# Nanobody interface with a YraN family protein

The starting design was a 123-residue nanobody (VHH) modelled against a YraN family protein from Changpingibacter yushuensis.

Target sequence: MTSKLDHIPAFPVNGSTHEIGAWGESLACKHLEARGFLILDRNWRTRYGELDVVAWSEPDATLIAVEVKTRREGGQVPAVLAISRQKVSRLRSMLGQWLAVHEVRSSALRVDLVAVTVNDAAGWYLEHIEAIA

Starting nanobody: QVQLQESGGGLVQAGGSLRLSCAASGRTSSISTMGWFRQAPGKEREFVTAIMLYLDMINYADSVKGRFTISRDNAKNTAYLQMNSLKPEDTAVYYCAGSRKLLTGFPGVYDYWGQGTQVTVSS

In silico complex, binder last:
Amino acid sequence: MTSKLDHIPAFPVNGSTHEIGAWGESLACKHLEARGFLILDRNWRTRYGELDVVAWSEPDATLIAVEVKTRREGGQVPAVLAISRQKVSRLRSMLGQWLAVHEVRSSALRVDLVAVTVNDAAGWYLEHIEAIA
Amino acid sequence: QVQLQESGGGLVQAGGSLRLSCAASGRTSSISTMGWFRQAPGKEREFVTAIMLYLDMINYADSVKGRFTISRDNAKNTAYLQMNSLKPEDTAVYYCAGSRKLLTGFPGVYDYWGQGTQVTVSS
Repeated sequence: MTSKLDHIPAFPVNGSTHEIGAWGESLACKHLEARGFLILDRNWRTRYGELDVVAWSEPDATLIAVEVKTRREGGQVPAVLAISRQKVSRLRSMLGQWLAVHEVRSSALRVDLVAVTVNDAAGWYLEHIEAIA
Repeated sequence: QVQLQESGGGLVQAGGSLRLSCAASGRTSSISTMGWFRQAPGKEREFVTAIMLYLDMINYADSVKGRFTISRDNAKNTAYLQMNSLKPEDTAVYYCAGSRKLLTGFPGVYDYWGQGTQVTVSS
């Protein structure tokens, strides 16, 4: 199939925060699908917050909340990969709620981070950190 | 470790074509992106193209879109750069680069670099 060679979503150079976030989520989902994950849901909201991406790993029957962060290079390099314990706990709790609502049987729950960093020339790189919780 | 070796450079007249190859050897299973950069005398190294191997997705610099095509042969761990409609401003040393990450024009993040192959386009 040669269609997979056709397109990378272009970074929205003049995009709003919302457009930049949506671009990052699209890239993250393409990455996840290419690595064999199934995308079950996106931007799932409750009164307690939002899950960016809900993914499934078939080999180990694991349901995954994937937090997606897109940022520009050149600011202070924060330890964004050490997201707060409170945020991780909230994401995991929301994933349990998602599981119950959608009647999915899983062997495990997991939280992952996908971070995308963009430079001034709209070059980018993606990092996927599995099992931050 | 991974080693990258370019080949296929040379002298060609404007309007002509060349095909560059980049053969990867060593622990190649970790490579997620293969790319091409080029550097003309007195200029900074610039991004040409990259292919993200497991996505089968490609990015081209604007200056080469429609003229250059990147492809790969997974069985040989080799990436190719087909360069058509060559112009004198394409004259440069062309470098193959590889990375464990998905990326495009972010040269500081590439993990592996070849030694380069000269392409000279005469007017």

Numbering runs sequentially along each chain and follows no antibody scheme. All structures and binding outcomes here were computed, not measured.

The nanobody sat on the target through CDR2 and CDR3. CDR2 covered target loop residues L5 and I8 and reached the helical stretch at K30, H31, A34 and R35. CDR3 ran along the target's strand residues between T117 and E127, making backbone hydrogen bonds there. Each mutant was built on, and compared with, the best design so far, called the current lead.

## The CDR3 flank and the target helix

With V109E, predicted binding went down. Binder V109 had rested against target Y125, and glutamate kept that contact, but the hydrogen bond from the binder's G105 backbone to target N119 disappeared. A charged group probably suited this aromatic surface less well than a small hydrophobic one.

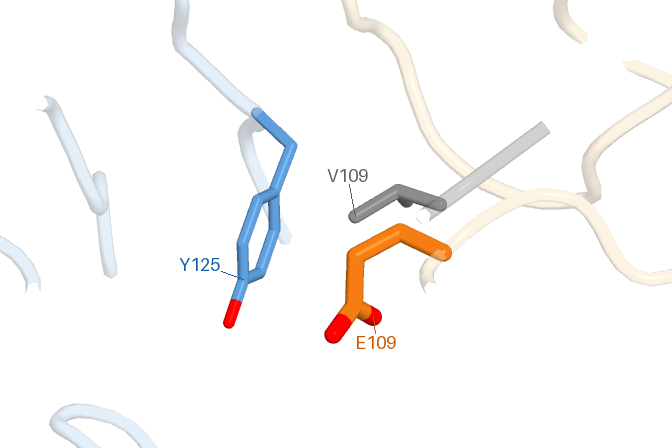
V109E beside target Y125, with the old side chain in gray, the new one in orange and target residues in blue. Only one of the repeated predictions is pictured each time, with dashes for its possible hydrogen bonds; a bond that most other predictions lack is treated as absent in the text.

With Y54D installed, the nanobody was predicted to be a far inferior binder. The tyrosine in CDR2 had hydrogen-bonded to target H31 and lain against A34 and R35, whereas the mutant could not be placed reliably. Aspartate is short and charged, and presumably could not cover the helix as the ring had.

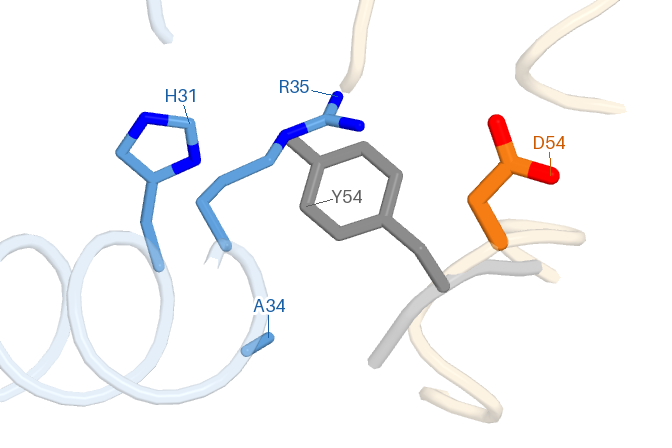
Y54D with target H31, A34 and R35.

## CDR3 along the target strands

T104S+F106I shifted modelled binding sharply for the worse, leaving no dependable pose. Binder T104 had touched target W124 and hydrogen-bonded to its backbone, while binder F106 had nestled among target E73, T117, V118, N119, G123, W124 and Y125. Both edits reduced hydrophobic bulk, but their effects could not be separated.

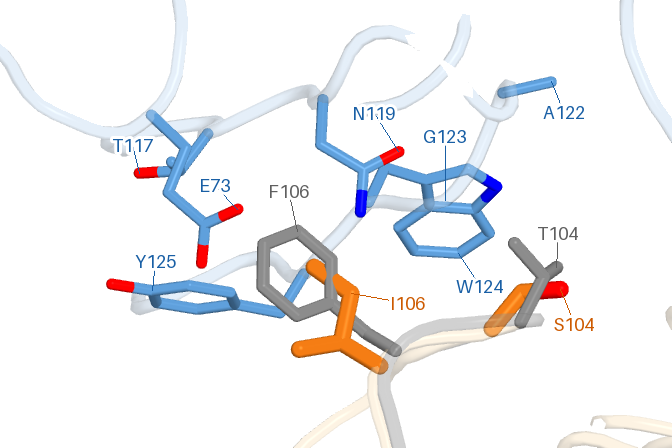
T104S+F106I with target E73, T117, N119 and A122 to Y125.

For L102V+G105Y, predicted affinity was greatly lowered. Binder L102 had contacted target H31 and W124 and paired its backbone with L126, and the binder's G105 backbone had bonded to target N119. No convincing complex emerged. Either the shorter reach of valine or a ring in place of glycine could have been responsible.

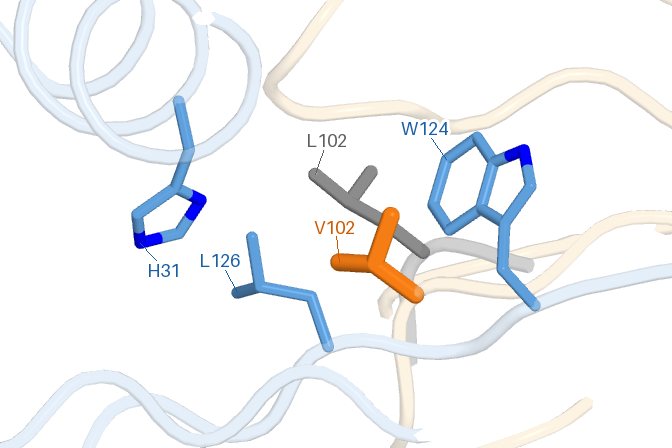
L102V with target H31, W124 and L126.

On the prediction, G108R made binding stronger. The glycine had made no consistent contact, whereas arginine formed a salt bridge with target E73, and binder I58 also gained contact with target H7. The long, positive side chain probably helped by reaching an acidic group beside the F106 site. This mutant became the current lead.

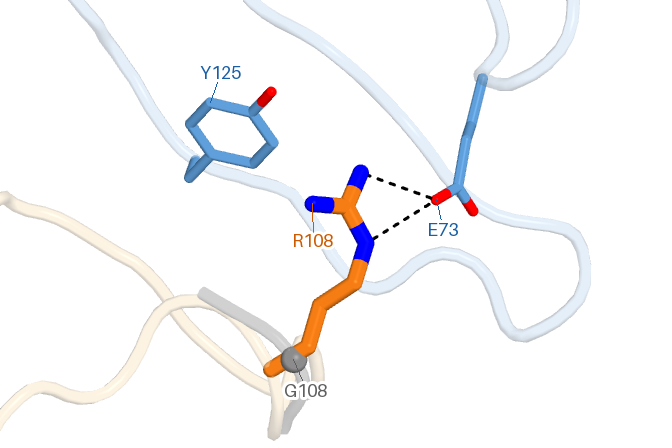
G108R with target E73 and Y125.

## CDR2 and the N-terminal loop

The binding outlook for I51T was likely negative. In the current lead, binder I51 leaned on target L5, but threonine did not hold that contact. Binder M57 also lost target D6, and binder I58 lost both H7 and its backbone hydrogen bond with D6. The smaller, more polar residue seemed to loosen CDR2's hold along this loop.

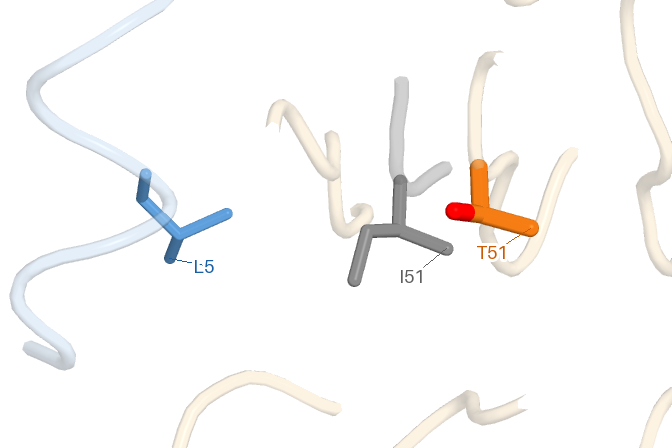
I51T with target L5.

## The middle of CDR3

With F106P, computed binding dropped steeply, and the nanobody found no reliable placement. The phenyl ring had spanned target E73 and strand residues including V118, W124 and Y125. Proline offers much less surface and also constrains the backbone, so either property could have mattered.

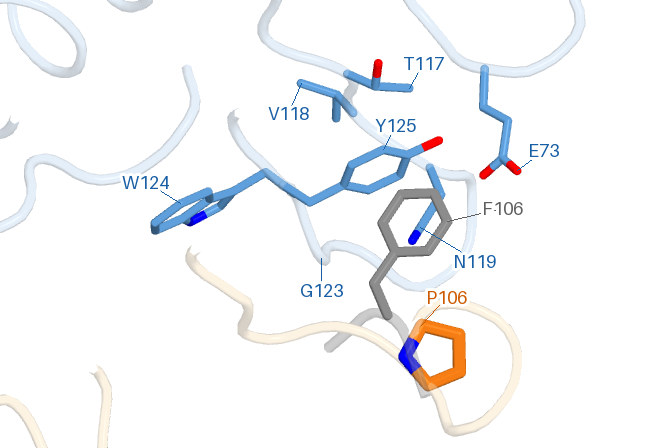
F106P with target E73, T117 to N119 and G123 to Y125.

Carrying G105F, the design was expected to be a much poorer binder. Glycine's backbone had hydrogen-bonded to target N119, and no trustworthy pose remained with phenylalanine. As with the tyrosine tried earlier, the ring may have crowded a close approach to the target.

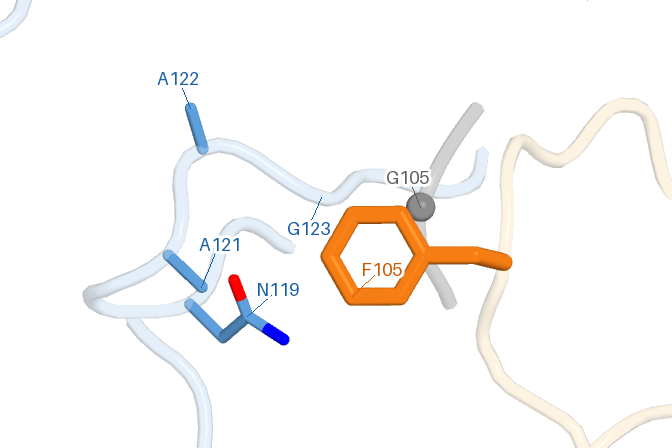
G105F with target N119, A121, A122 and G123.

F106A moved predicted binding in a strongly unfavorable direction, again without a settled complex. Alanine removed the ring without imposing proline's backbone restriction. This suggested that the ring's broad contact, from target E73 across to Y125, was itself important.

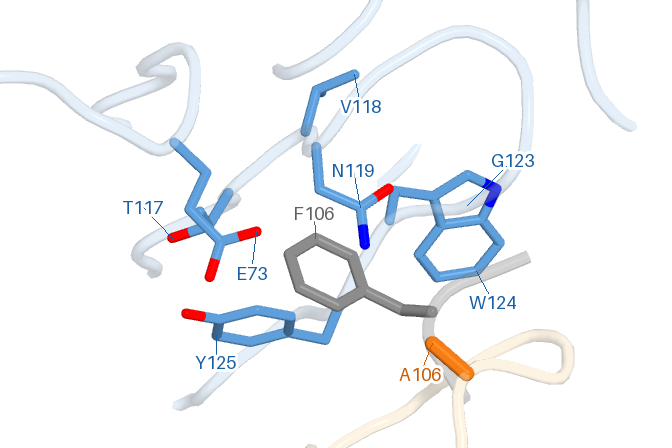
F106A with target E73, T117 to N119 and G123 to Y125.

With L103Y, modelled affinity was much reduced. Binder L103 had lain against target Y125, but the tyrosine mutant gave no credible pose. Although aromatic rings can stack, this one may have been too large to fit between binder residues 102 and 104, both tied to the target's backbone.

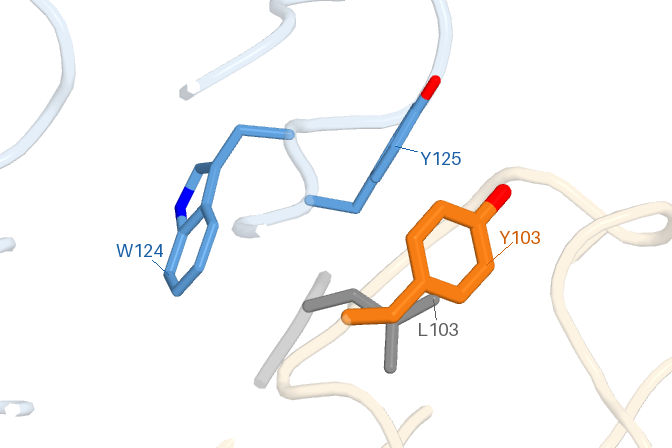
L103Y with target W124 and Y125.

G105V was predicted to make binding far weaker, and its pose was unresolved. Even a modest side chain was thus poorly tolerated where the binder's backbone had met target N119. Taken with the aromatic edits, this pointed to a need for glycine's minimal size or its unusual backbone freedom.

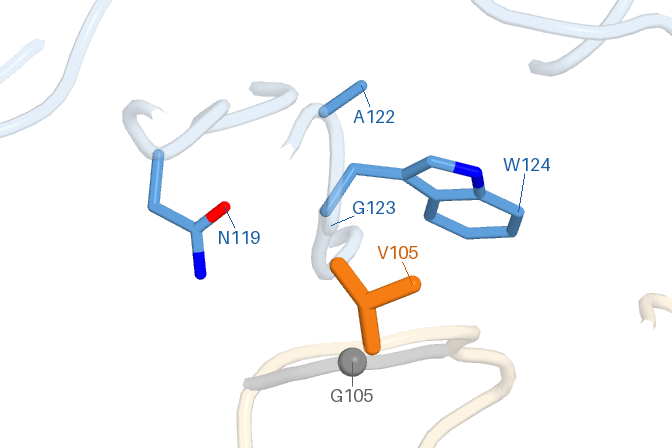
G105V, laid onto the earlier design's pose, with target N119, A122, G123 and W124.

## The start of CDR3 and the CDR2 contacts

For R100K+K101I, the computed outlook was positive. Neither arginine nor lysine at binder position 100 contacted the target steadily. At 101, lysine had touched target E127, while isoleucine settled against Y125 instead. Extra hydrophobic cover on that ring was a plausible explanation, though neither edit was tried alone. Both were carried forward in the current lead.

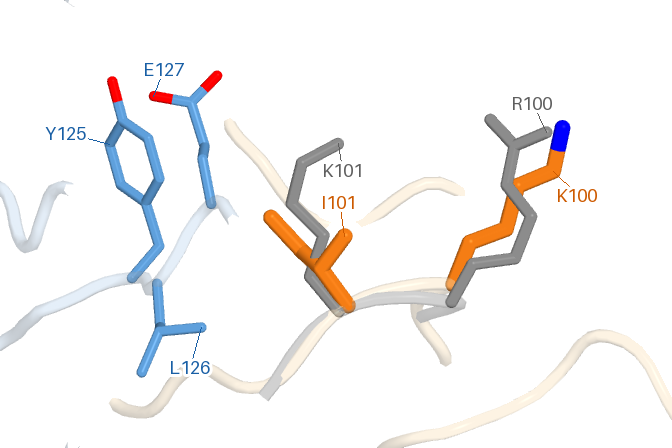
R100K+K101I with target Y125, L126 and E127.

Predicted binding fell heavily with L102W+T104L, and the complex could not be modelled with confidence. Binder L102 and T104 had both touched target W124 while pairing their backbones with target L126 and W124, respectively. Tryptophan added considerable bulk and leucine removed a hydroxyl, so either might have disturbed the pairing.

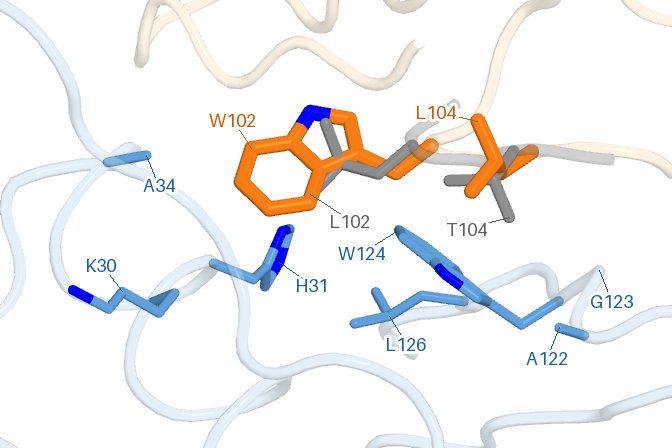
L102W+T104L with target K30, H31, A34, A122 to W124 and L126.

With I58L+L102I in place, the nanobody was modelled as a far worse binder. Binder I58 had touched target L5 and H7 and made backbone hydrogen bonds with D6 and I8, while binder L102 had paired with the target strand. The mutant had no firm pose to explain the loss. Since both edits only moved a branch point, side-chain shape may have mattered at one site or both.

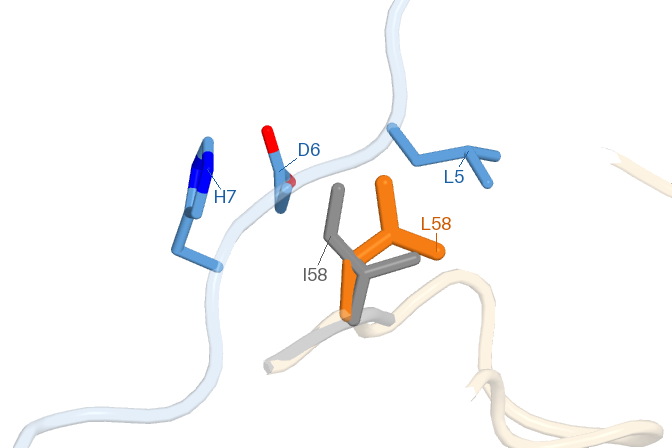
I58L, laid onto the earlier design's pose, with target L5, D6 and H7.

L103V shifted predicted binding favorably. Valine touched target Y125 just as leucine had, so the contacts did not explain the gain. Valine is compact and favors extended backbones, which might have suited this strand-paired segment and would fit the poor result with bulky tyrosine. The edit joined the current lead.

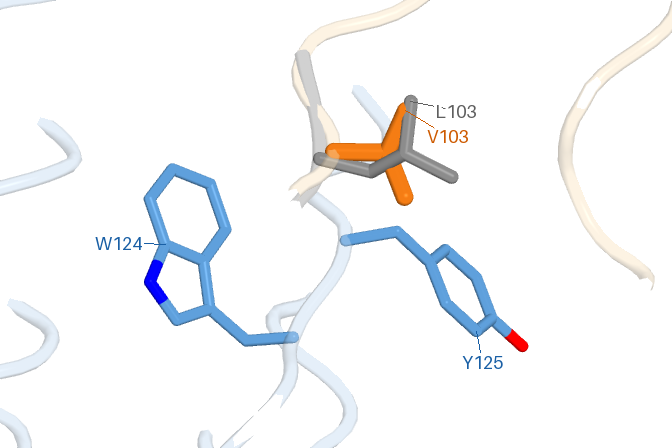
L103V with target W124 and Y125.

## The helix face and the aromatic contacts

With Y54L, expected affinity was lowered. Tyrosine had hydrogen-bonded to target H31 and covered H31, A34 and R35, but leucine only grazed A34. Binder L55 picked up target A34 and binder L102 picked up H31, while binder I58 lost its links to target D6, H7 and I8. Hydrophobicity alone apparently could not replace the ring and its hydroxyl.

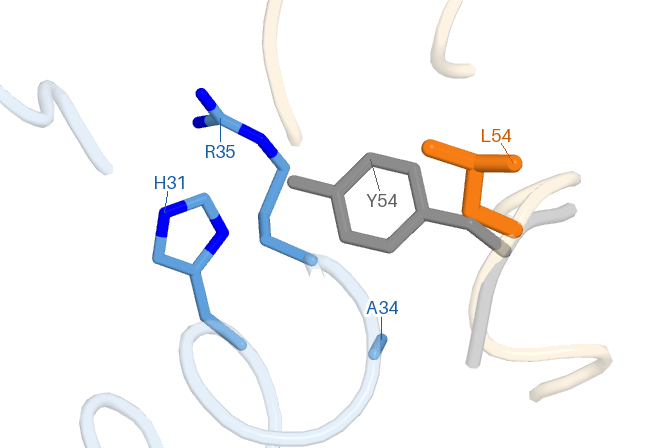
Y54L with target H31, A34 and R35.

The prediction for D56F+F106Y was weaker binding. Binder D56 had only brushed target L5 and D6, and phenylalanine merely brushed L5. Tyrosine at binder 106 kept most of the old ring's contacts, lost target T117, and added hydrogen bonds to E73 and the N119 backbone. Meanwhile, binder M52 lost target I8, and binder I58 lost H7 and its backbone bond with I8. The CDR2 losses may have outweighed the new bonds, but neither edit could be singled out.

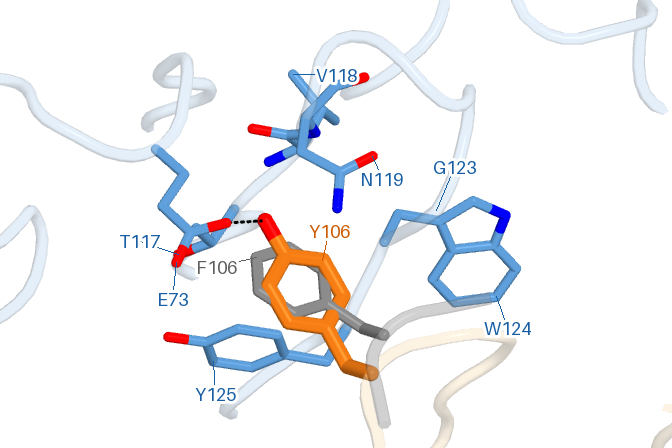
F106Y with target E73, T117 to N119 and G123 to Y125.

Y54I+L102Y had a strongly negative predicted outlook. Isoleucine at binder 54 gave up the hydrogen bond to target H31 and scarcely reached A34. Tyrosine at binder 102 kept target W124 and the backbone bond with L126, and added H31. Binder M57 and I58 lost their hold on target D6, and I58 also lost H7. The loosened CDR2 resembled that of Y54L, although L102Y may have contributed.

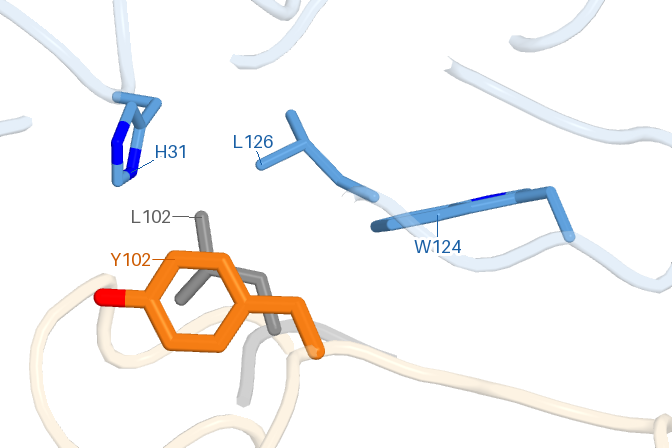
L102Y with target H31, W124 and L126.

## The resulting complex

The best design overall carried R100K+K101I+L103V+G108R. It was predicted to bind far better than the starting design, with a confidently modelled interface.

Final nanobody: QVQLQESGGGLVQAGGSLRLSCAASGRTSSISTMGWFRQAPGKEREFVTAIMLYLDMINYADSVKGRFTISRDNAKNTAYLQMNSLKPEDTAVYYCAGSKILVTGFPRVYDYWGQGTQVTVSS

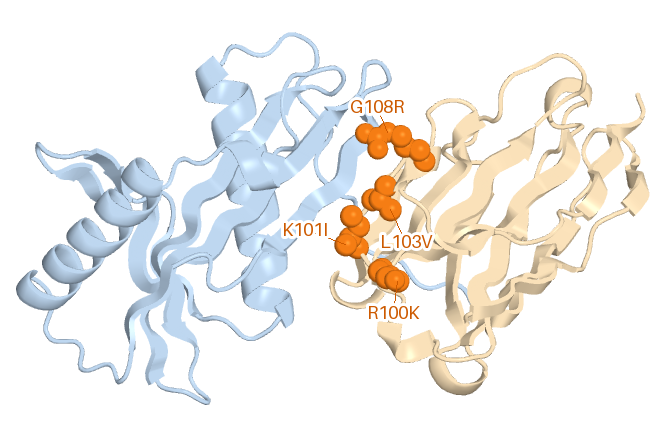
The whole final complex, with the target in pale blue, the binder in pale orange and side chains that differ from the start as orange spheres.

## What the target wants from a binder

The predictions favored a CDR3 paired with the target strand at W124 and L126, with glycine at binder 105 and phenylalanine at 106. Binder L102 and T104 carried that pairing and looked best left alone, although they were only changed in double mutants. Target Y125 was best served by aliphatic side chains, with isoleucine at binder 101 and valine at 103 and 109. Arginine at binder 108 supplied a partner for target E73.

In CDR2, the models preferred tyrosine at 54 against the target helix and isoleucine at 51 against target L5. Binder I58 paired with the target's N-terminal loop, and its contacts slipped in several mutants predicted to be weaker.

The predictions argued against adding a side chain at binder 105, removing the ring at 54 or 106, and placing a bulky ring at 103, an acid at 109 or a small polar residue at 51.